The target is a glycosyltransferase from Klebsiella pneumoniae, possibly a single domain of it: MDDFISVVIPTYNSSRYIVDTILIISDYYPEEKLDVILVDDCSEDIQDLKQLITQFDFVRVCEKTKKTNAADSRNIGIKEAKYNYIFLLDS

The starting design is a minibinder of 74 residues: MLKFIEDRRKVPPSEDNRLIIIASELIAVVFDLKTGEVLQVIPLPEPPGKEPTKEEIEEELRRIKKEFEEILSQ

Here is the predicted structure of the unmutated complex.
Amino acid sequence: MDDFISVVIPTYNSSRYIVDTILIISDYYPEEKLDVILVDDCSEDIQDLKQLITQFDFVRVCEKTKKTNAADSRNIGIKEAKYNYIFLLDS
Amino acid sequence: MLKFIEDRRKVPPSEDNRLIIIASELIAVVFDLKTGEVLQVIPLPEPPGKEPTKEEIEEELRRIKKEFEEILSQ
């Protein structure tokens, strides 16, 4: 409850539901202690995703340059995470 | 996978160690990133009479361990 946490979410064409996912996370944990990292696997809707997440100060996106897989995306998110407690959310 | 948010933070605190939490519907597993070892397995709440068997928990733990190994191999 008092810990700062990073949350890693692999994304692919997720703009239709990503806001709902983020809102649920923020319901369960204080925004000021969250680092939410979306690792995007070369989505077609990346520009929509980027615009939608601007409403959340605690959310950022890492855009991959090559499409690979969710395990690679999670590994990237682990390396980008700024806090020592890292939650891997399944997509 | 939203159940990981409902998880109690039973993770030992450490600023020098990174801890990776992977959750399913049955359990949350805490890994030490440096060693790759499981530090804790946290059963997630279920209604009485709907609790998973020990065998189901062990199978899910094996699945999550394999997932973590795949992530690290990237």

The site centres on a target strand running from Tyr85 to Leu89, which pairs with the binder's first strand. On one side, a target helix presents Ala71, Asp72, Arg74, Asn75 and Ile78, largely to the binder's helix and C-terminus. On the other, the binder's N-terminal loop lies against target Ile25, Tyr28 and Phe87.

All structures and changes in binding described here are computed predictions, not measurements. Each mutant is made from and compared with the reference, the best design up to that point.

## Mutant 1: positions 2 and 4

Leu2→Glu and Phe4→Pro, in the N-terminal loop, leave predicted binding about the same. Leu2 rests on target Ile24 and Phe4 on target Phe87 and Leu89, whereas neither replacement holds a lasting contact, and the binder shifts position. The contacts do not explain why this costs so little. The starting design remains the reference.

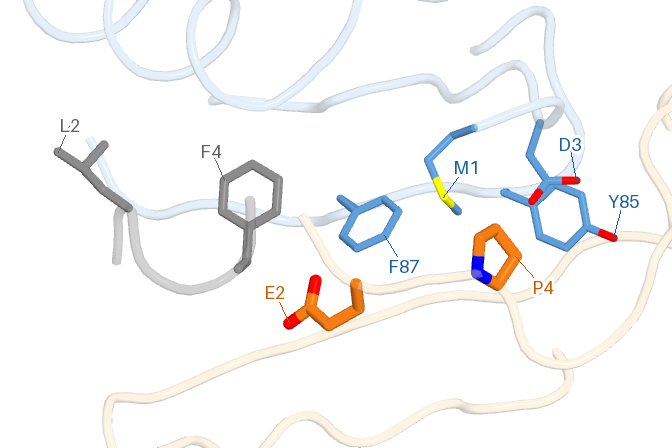
Leu2→Glu and Phe4→Pro near target Tyr85 and Phe87, with the old binder laid onto the new pose, old side chains gray, new ones orange and target residues blue. Dashes in these pictures mark polar contacts in a single prediction; some don't hold up in repeat predictions, and the text doesn't count them.

## Mutant 2: positions 1 and 71

Met1→Ile at the N-terminus and Ile71→Lys in the helix bring a large predicted loss. Position 1 trades target Asp90 for Leu89. Ile71 fits against target Ala71, Arg74 and Asn75, but lysine keeps only Arg74, placing two positive charges together. Binder Leu33, Glu70 and Gln74 also lose contacts with the target helix. Repulsion is a plausible cause, though the substitutions are not separated.

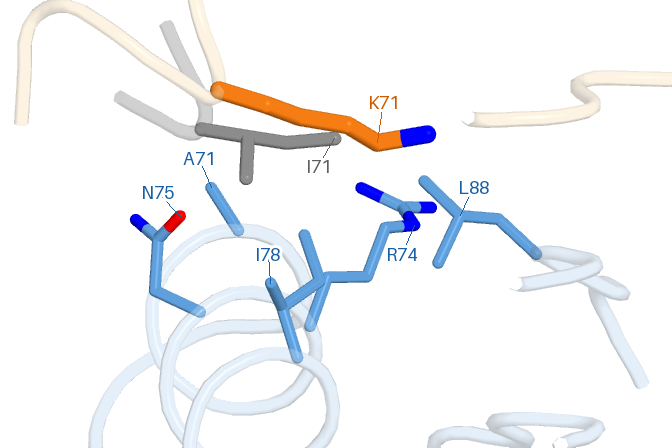
Ile71→Lys beside target Ala71, Arg74 and Asn75.

## Mutant 3: positions 11 and 74

With the loop substitutions Val11→Ile and Gln74→Leu, the binder underperforms in silico. Val11 only grazes target Tyr85, while isoleucine reaches both Tyr85 and Phe87, and binder Ser14 gains a backbone hydrogen bond to Tyr85. At the C-terminus, leucine keeps target Ala71 and Asp72 but loses Asn75. A hydrophobic side chain may suit this fairly polar patch less well.

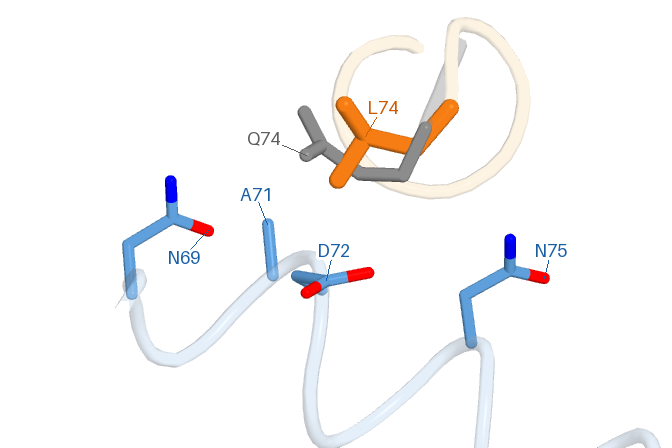
Gln74→Leu near target Ala71, Asp72 and Asn75.

## Mutant 4: positions 14 and 18

Ser14→Thr and Arg18→Lys, in the loop before the strand, are predicted to strengthen binding, and both enter the reference. Serine merely brushes target Asn84, whereas threonine lies against Tyr85 and makes a backbone hydrogen bond to it. Lysine keeps arginine's packing with target Asn84 and Ile86 but gives up its hydrogen bonds to the backbone of Ile78 and Ala81. Binder Leu2 also picks up target Leu89. A better-seated loop may outweigh the lost bonds.

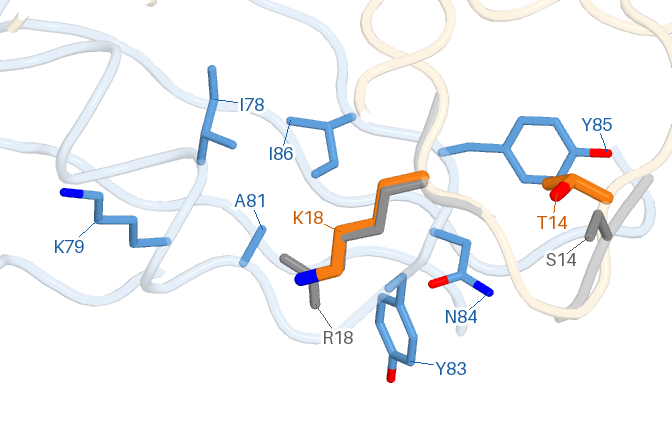
Ser14→Thr and Arg18→Lys with target Ile78, Ala81, Asn84, Tyr85 and Ile86.

## Mutant 5: positions 8 and 22

Arg8→Lys in the loop and Ile22→Tyr in the strand make little predicted difference and are not kept. Lysine retains target Phe87 but loses the salt bridge to Asp3. Tyrosine keeps target Leu88 and adds a hydrogen bond to Asp90. Binder Arg63 gains a salt bridge to Asp90 as binder Glu67 loses its own to target Arg74, so gains and losses may cancel.

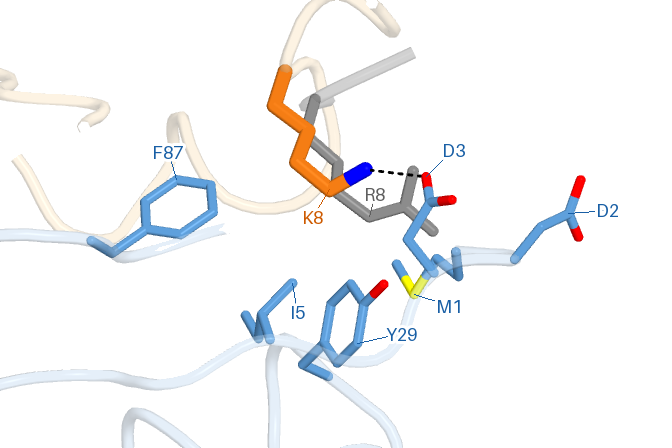
Arg8→Lys near target Asp3 and Phe87.

## Mutant 6: positions 18 and 19

Lys18→Leu and Leu19→Trp, where the loop joins the strand, are predicted to weaken binding greatly. In the reference, Lys18 lies against target Asn84 and Ile86, while Leu19 pairs with their backbones and touches Tyr85. The mutant cannot be placed reliably, so its contacts are unknown. Tryptophan's bulk or the loss of lysine's charge could disturb this junction.

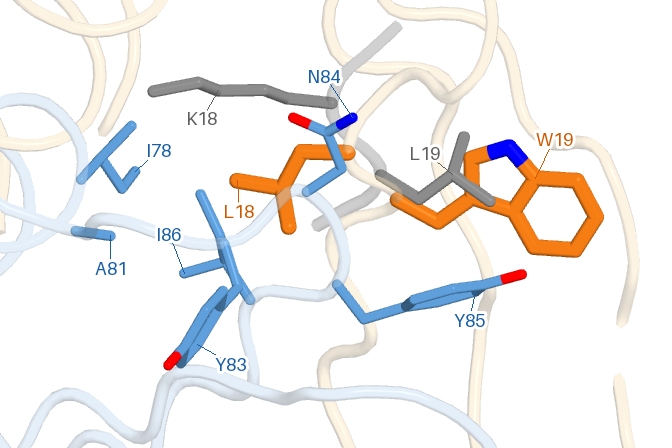
Lys18→Leu and Leu19→Trp laid onto the earlier design's pose, near target Asn84, Tyr85 and Ile86.

## Mutant 7: positions 8 and 17

The loop pair Arg8→Lys and Asn17→Ser gives a predicted loss. Arginine's salt bridge to target Asp3 and its packing with Phe87 disappear, as does asparagine's faint contact with Asn84. Binder Leu2 and Val11 lose packing too, suggesting a looser loop. Arg8→Lys also occurs in the neutral mutant 5, so it cannot simply take the blame.

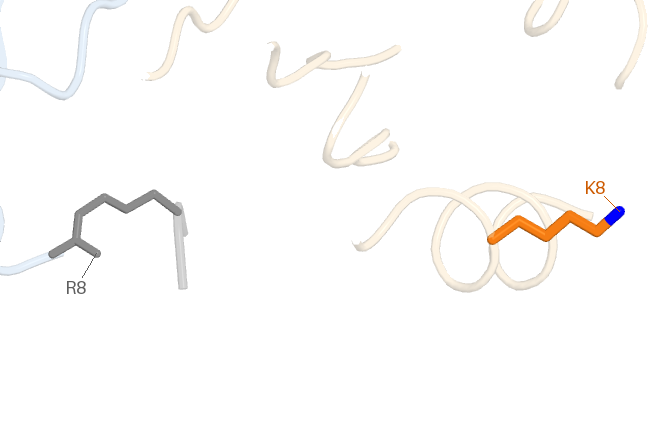
Arg8→Lys with the old binder laid onto the new pose and no target residue close enough to draw.

## Mutant 8: positions 2 and 19

Leu2→Ile in the loop and Leu19→Val in the strand perform on a par with the reference in silico and are not retained. Isoleucine keeps target Ile25 and Leu89 while letting go of Ile24 and Tyr28. Valine preserves the backbone bonds to target Asn84 and Ile86 and the contact with Tyr85, consistent with its general suitability for strands.

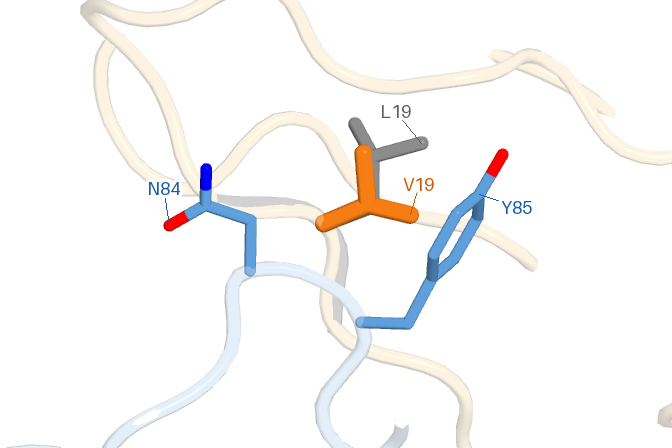
Leu19→Val beside target Asn84 and Tyr85.

## Mutant 9: positions 19 and 71

Combining Leu19→Met in the strand with Ile71→Tyr in the helix is predicted to weaken binding. Methionine maintains the strand pairing and the contact with target Tyr85. Tyrosine stays on target Arg74 but leaves Ala71 and Asn75 for Leu88 and a hydrogen bond to Asp90. These new contacts may be a poor exchange for isoleucine's fit and its backbone hydrogen bond to Asn75.

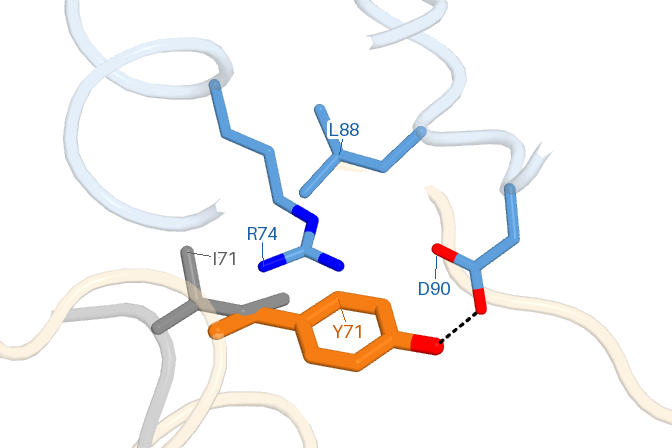
Ile71→Tyr with target Arg74, Leu88 and Asp90, the old binder laid onto the new pose.

## Mutant 10: positions 67 and 71

Glu67→Arg and Ile71→Val, both in the helix, underperform by a wide margin in silico. Glutamate forms a salt bridge with target Arg74 while sitting near the like-charged Asp90; arginine reverses both relationships. Valine touches only target Ile78, abandoning Ala71, Arg74 and Asn75, and binder Leu33 loses Ile78. As in mutant 2, a positive charge near Arg74 coincides with removal of Ile71, and either could contribute.

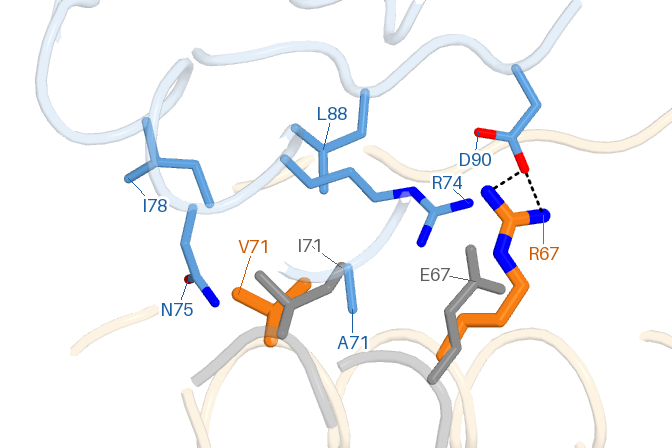
Glu67→Arg and Ile71→Val with target Arg74, Ile78 and Asp90.

## Mutant 11: positions 11 and 71

Val11→Trp in the loop and Ile71→Trp in the helix produce a large predicted loss. Trp11 extends beyond target Tyr85 to the target's Ile5, Tyr29 and Phe87. Trp71 adds target Ile78 and hydrogen bonds with Ala71 and Asn75. Elsewhere, binder Leu2 loses target Leu89, binder Leu19 loses Tyr85, and the salt bridge from binder Glu67 to Arg74 breaks. The large rings may win their contacts at the expense of the surrounding fit.

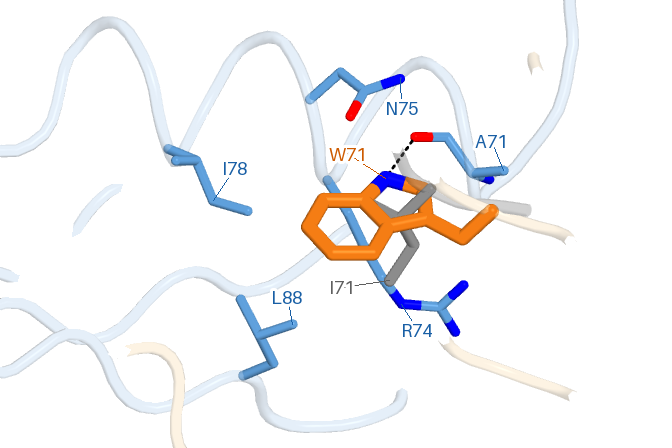
Ile71→Trp against target Ala71, Arg74, Asn75 and Ile78.

## Mutant 12: positions 6 and 15

After Glu6→Ala and Glu15→Gln, both in the loop, predicted binding is essentially unchanged, and the reference stands. Glu6 leans on target Tyr28 and Glu15 makes a backbone hydrogen bond to Asn84, while neither replacement engages the target consistently. Those contacts appear to be dispensable.

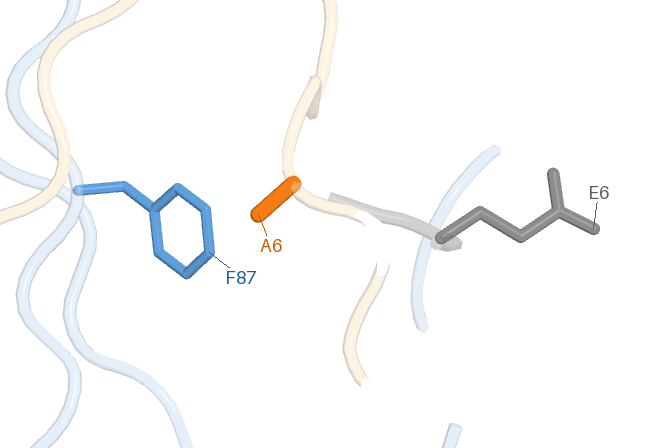
Glu6→Ala near target Phe87, the old binder laid onto the new pose.

## Mutant 13: positions 6 and 9

Glu6→Pro and Arg9→Leu, in the same loop, outperform the reference in silico and are carried forward. Proline exchanges target Tyr28 for the target's Met1, Tyr29 and Phe87. Where arginine has no stable partner, leucine meets target Met1 and Tyr85. Binder Asp7 and Val11 gain hydrogen bonds to target Met1 and Tyr85 respectively, and binder Leu2 moves from Ile24, Tyr28 and Leu89 onto Phe87. Nonpolar side chains probably suit this aromatic surface better, and proline may also stiffen the loop.

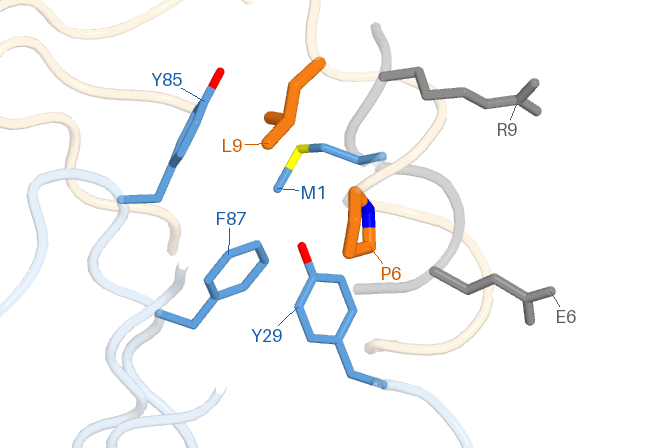
Glu6→Pro and Arg9→Leu with target Met1, Tyr29, Tyr85 and Phe87, the old binder laid onto the new pose.

## Mutant 14: positions 13 and 74

Pro13→Lys in the loop and Gln74→Ser at the C-terminus yield neither a predicted gain nor a loss, and are not adopted. Lysine keeps target Tyr85 and swaps Asn84 for a salt bridge to Asp3, but binder Val11 and Lys18 lose hydrogen bonds. Serine still touches target Ala71 and Asp72 and, unlike the earlier leucine, holds on to Asn75, now through a backbone hydrogen bond.

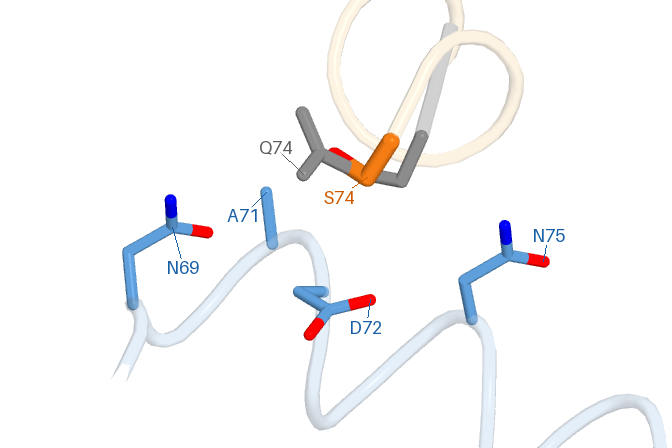
Gln74→Ser near target Ala71, Asp72 and Asn75.

## Mutant 15: positions 12 and 22

Pro12→Lys in the loop and Ile22→Met in the strand deliver a predicted gain, and both join the reference. Like proline, lysine only skims target Tyr85, though it also approaches Asp3. Methionine rests on target Leu88, as isoleucine does. Binder Glu67 no longer sits close to target Asp90, which may relieve repulsion; otherwise the contacts explain little.

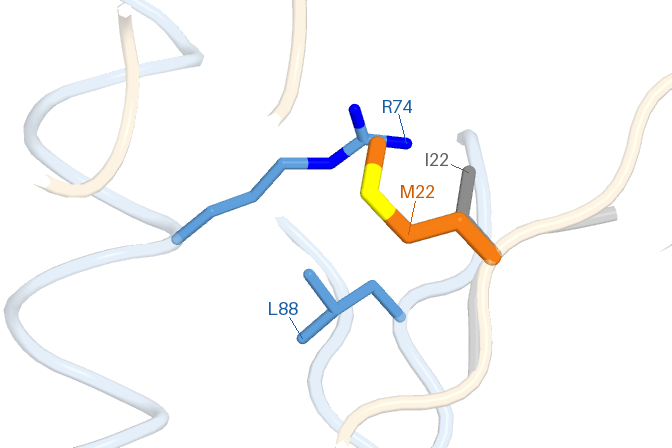
Ile22→Met beside target Arg74 and Leu88.

## Mutant 16: positions 20 and 21

The strand substitutions Ile20→Val and Ile21→Val leave predicted binding level, so the isoleucines stay. Val20 keeps target Ile78 and Leu88 but no longer reaches Ile86. Val21 preserves the backbone bonds to target Ile86 and Leu88 and the packing with Phe87. Slightly smaller branched side chains seem sufficient here.

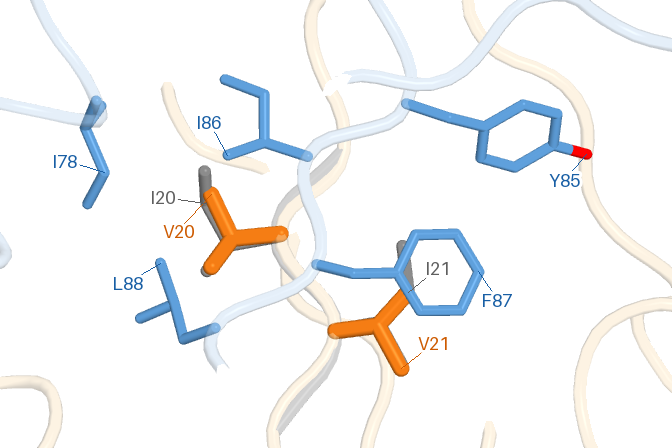
Ile20→Val and Ile21→Val with target Ile78, Ile86, Phe87 and Leu88.

## Mutant 17: positions 13 and 71

With Pro13→Asn in the loop and Ile71→Met in the helix, binding is predicted to weaken. Asparagine gives up proline's packing with target Asn84 and Tyr85. Methionine keeps target Arg74 and the backbone bond to Asn75, but its packing moves from Ala71 and Asn75 to Ile78 and Leu88. Binder Leu33, Glu70 and Gln74 each lose contacts with the target helix, so both regions may contribute.

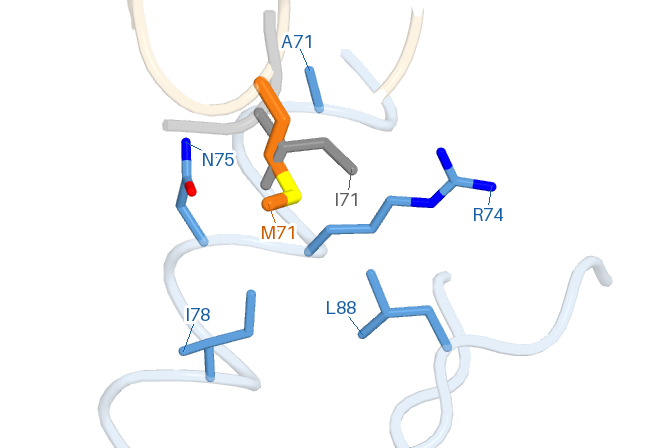
Ile71→Met among target Ala71, Arg74, Asn75, Ile78 and Leu88.

## Mutant 18: positions 18 and 21

Lys18→Tyr in the loop and Ile21→Asn in the strand underperform severely in silico. Tyrosine retains target Asn84 and Ile86, and asparagine retains the strand pairing and target Phe87. However, the binder settles differently, and its Leu2, Lys3 and Pro6 lose target Phe87, Tyr28 and Met1 respectively. A polar amide against Phe87 may unsettle the hydrophobic cluster shared with the loop, although tyrosine's role is not excluded.

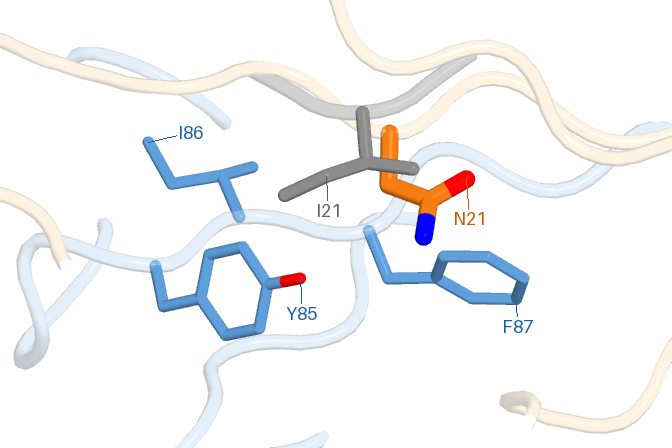
Ile21→Asn beside target Tyr85, Ile86 and Phe87.

## The resulting design

The best design is mutant 15, which far outperforms the start in silico and has a confidently predicted interface. It carries Glu6→Pro, Arg9→Leu, Pro12→Lys, Ser14→Thr, Arg18→Lys and Ile22→Met: MLKFIPDRLKVKPTEDNKLIIMASELIAVVFDLKTGEVLQVIPLPEPPGKEPTKEEIEEELRRIKKEFEEILSQ

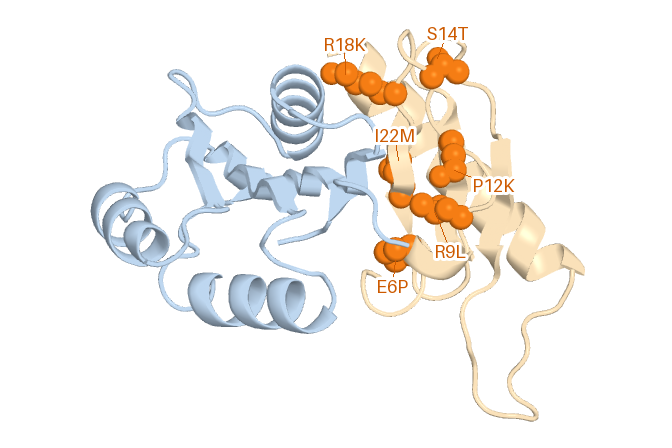
The whole final complex, with the target pale blue, the binder pale orange and side chains that differ from the start as orange spheres.

## What the target wants

Every substitution comes with a partner, so preferences at single positions are inferences. The predictions favor a hydrophobic binder strand whose positions 19 and 21 pair with the backbone of target Asn84, Ile86 and Leu88. Moderate aliphatic side chains suit positions 19 to 21, with valine tolerated, and the best design flanks them with Lys18 and Met22.

In the binder's loop, they favor nonpolar Pro6 and Leu9 against target Met1, Tyr29, Tyr85 and Phe87, along with Lys12 and Thr14. Positions 2 and 4 appear more forgiving. Against the target helix, they favor keeping binder Ile71, since every mutant with lysine, tyrosine, valine, tryptophan or methionine there underperforms. Binder Leu33 on target Ile78 and a polar residue at binder position 74 complete that side.

The predictions argue against positive charge beside target Arg74, paired tryptophans at binder positions 11 and 71, and replacing binder Lys18 while making position 19 bulky or position 21 polar.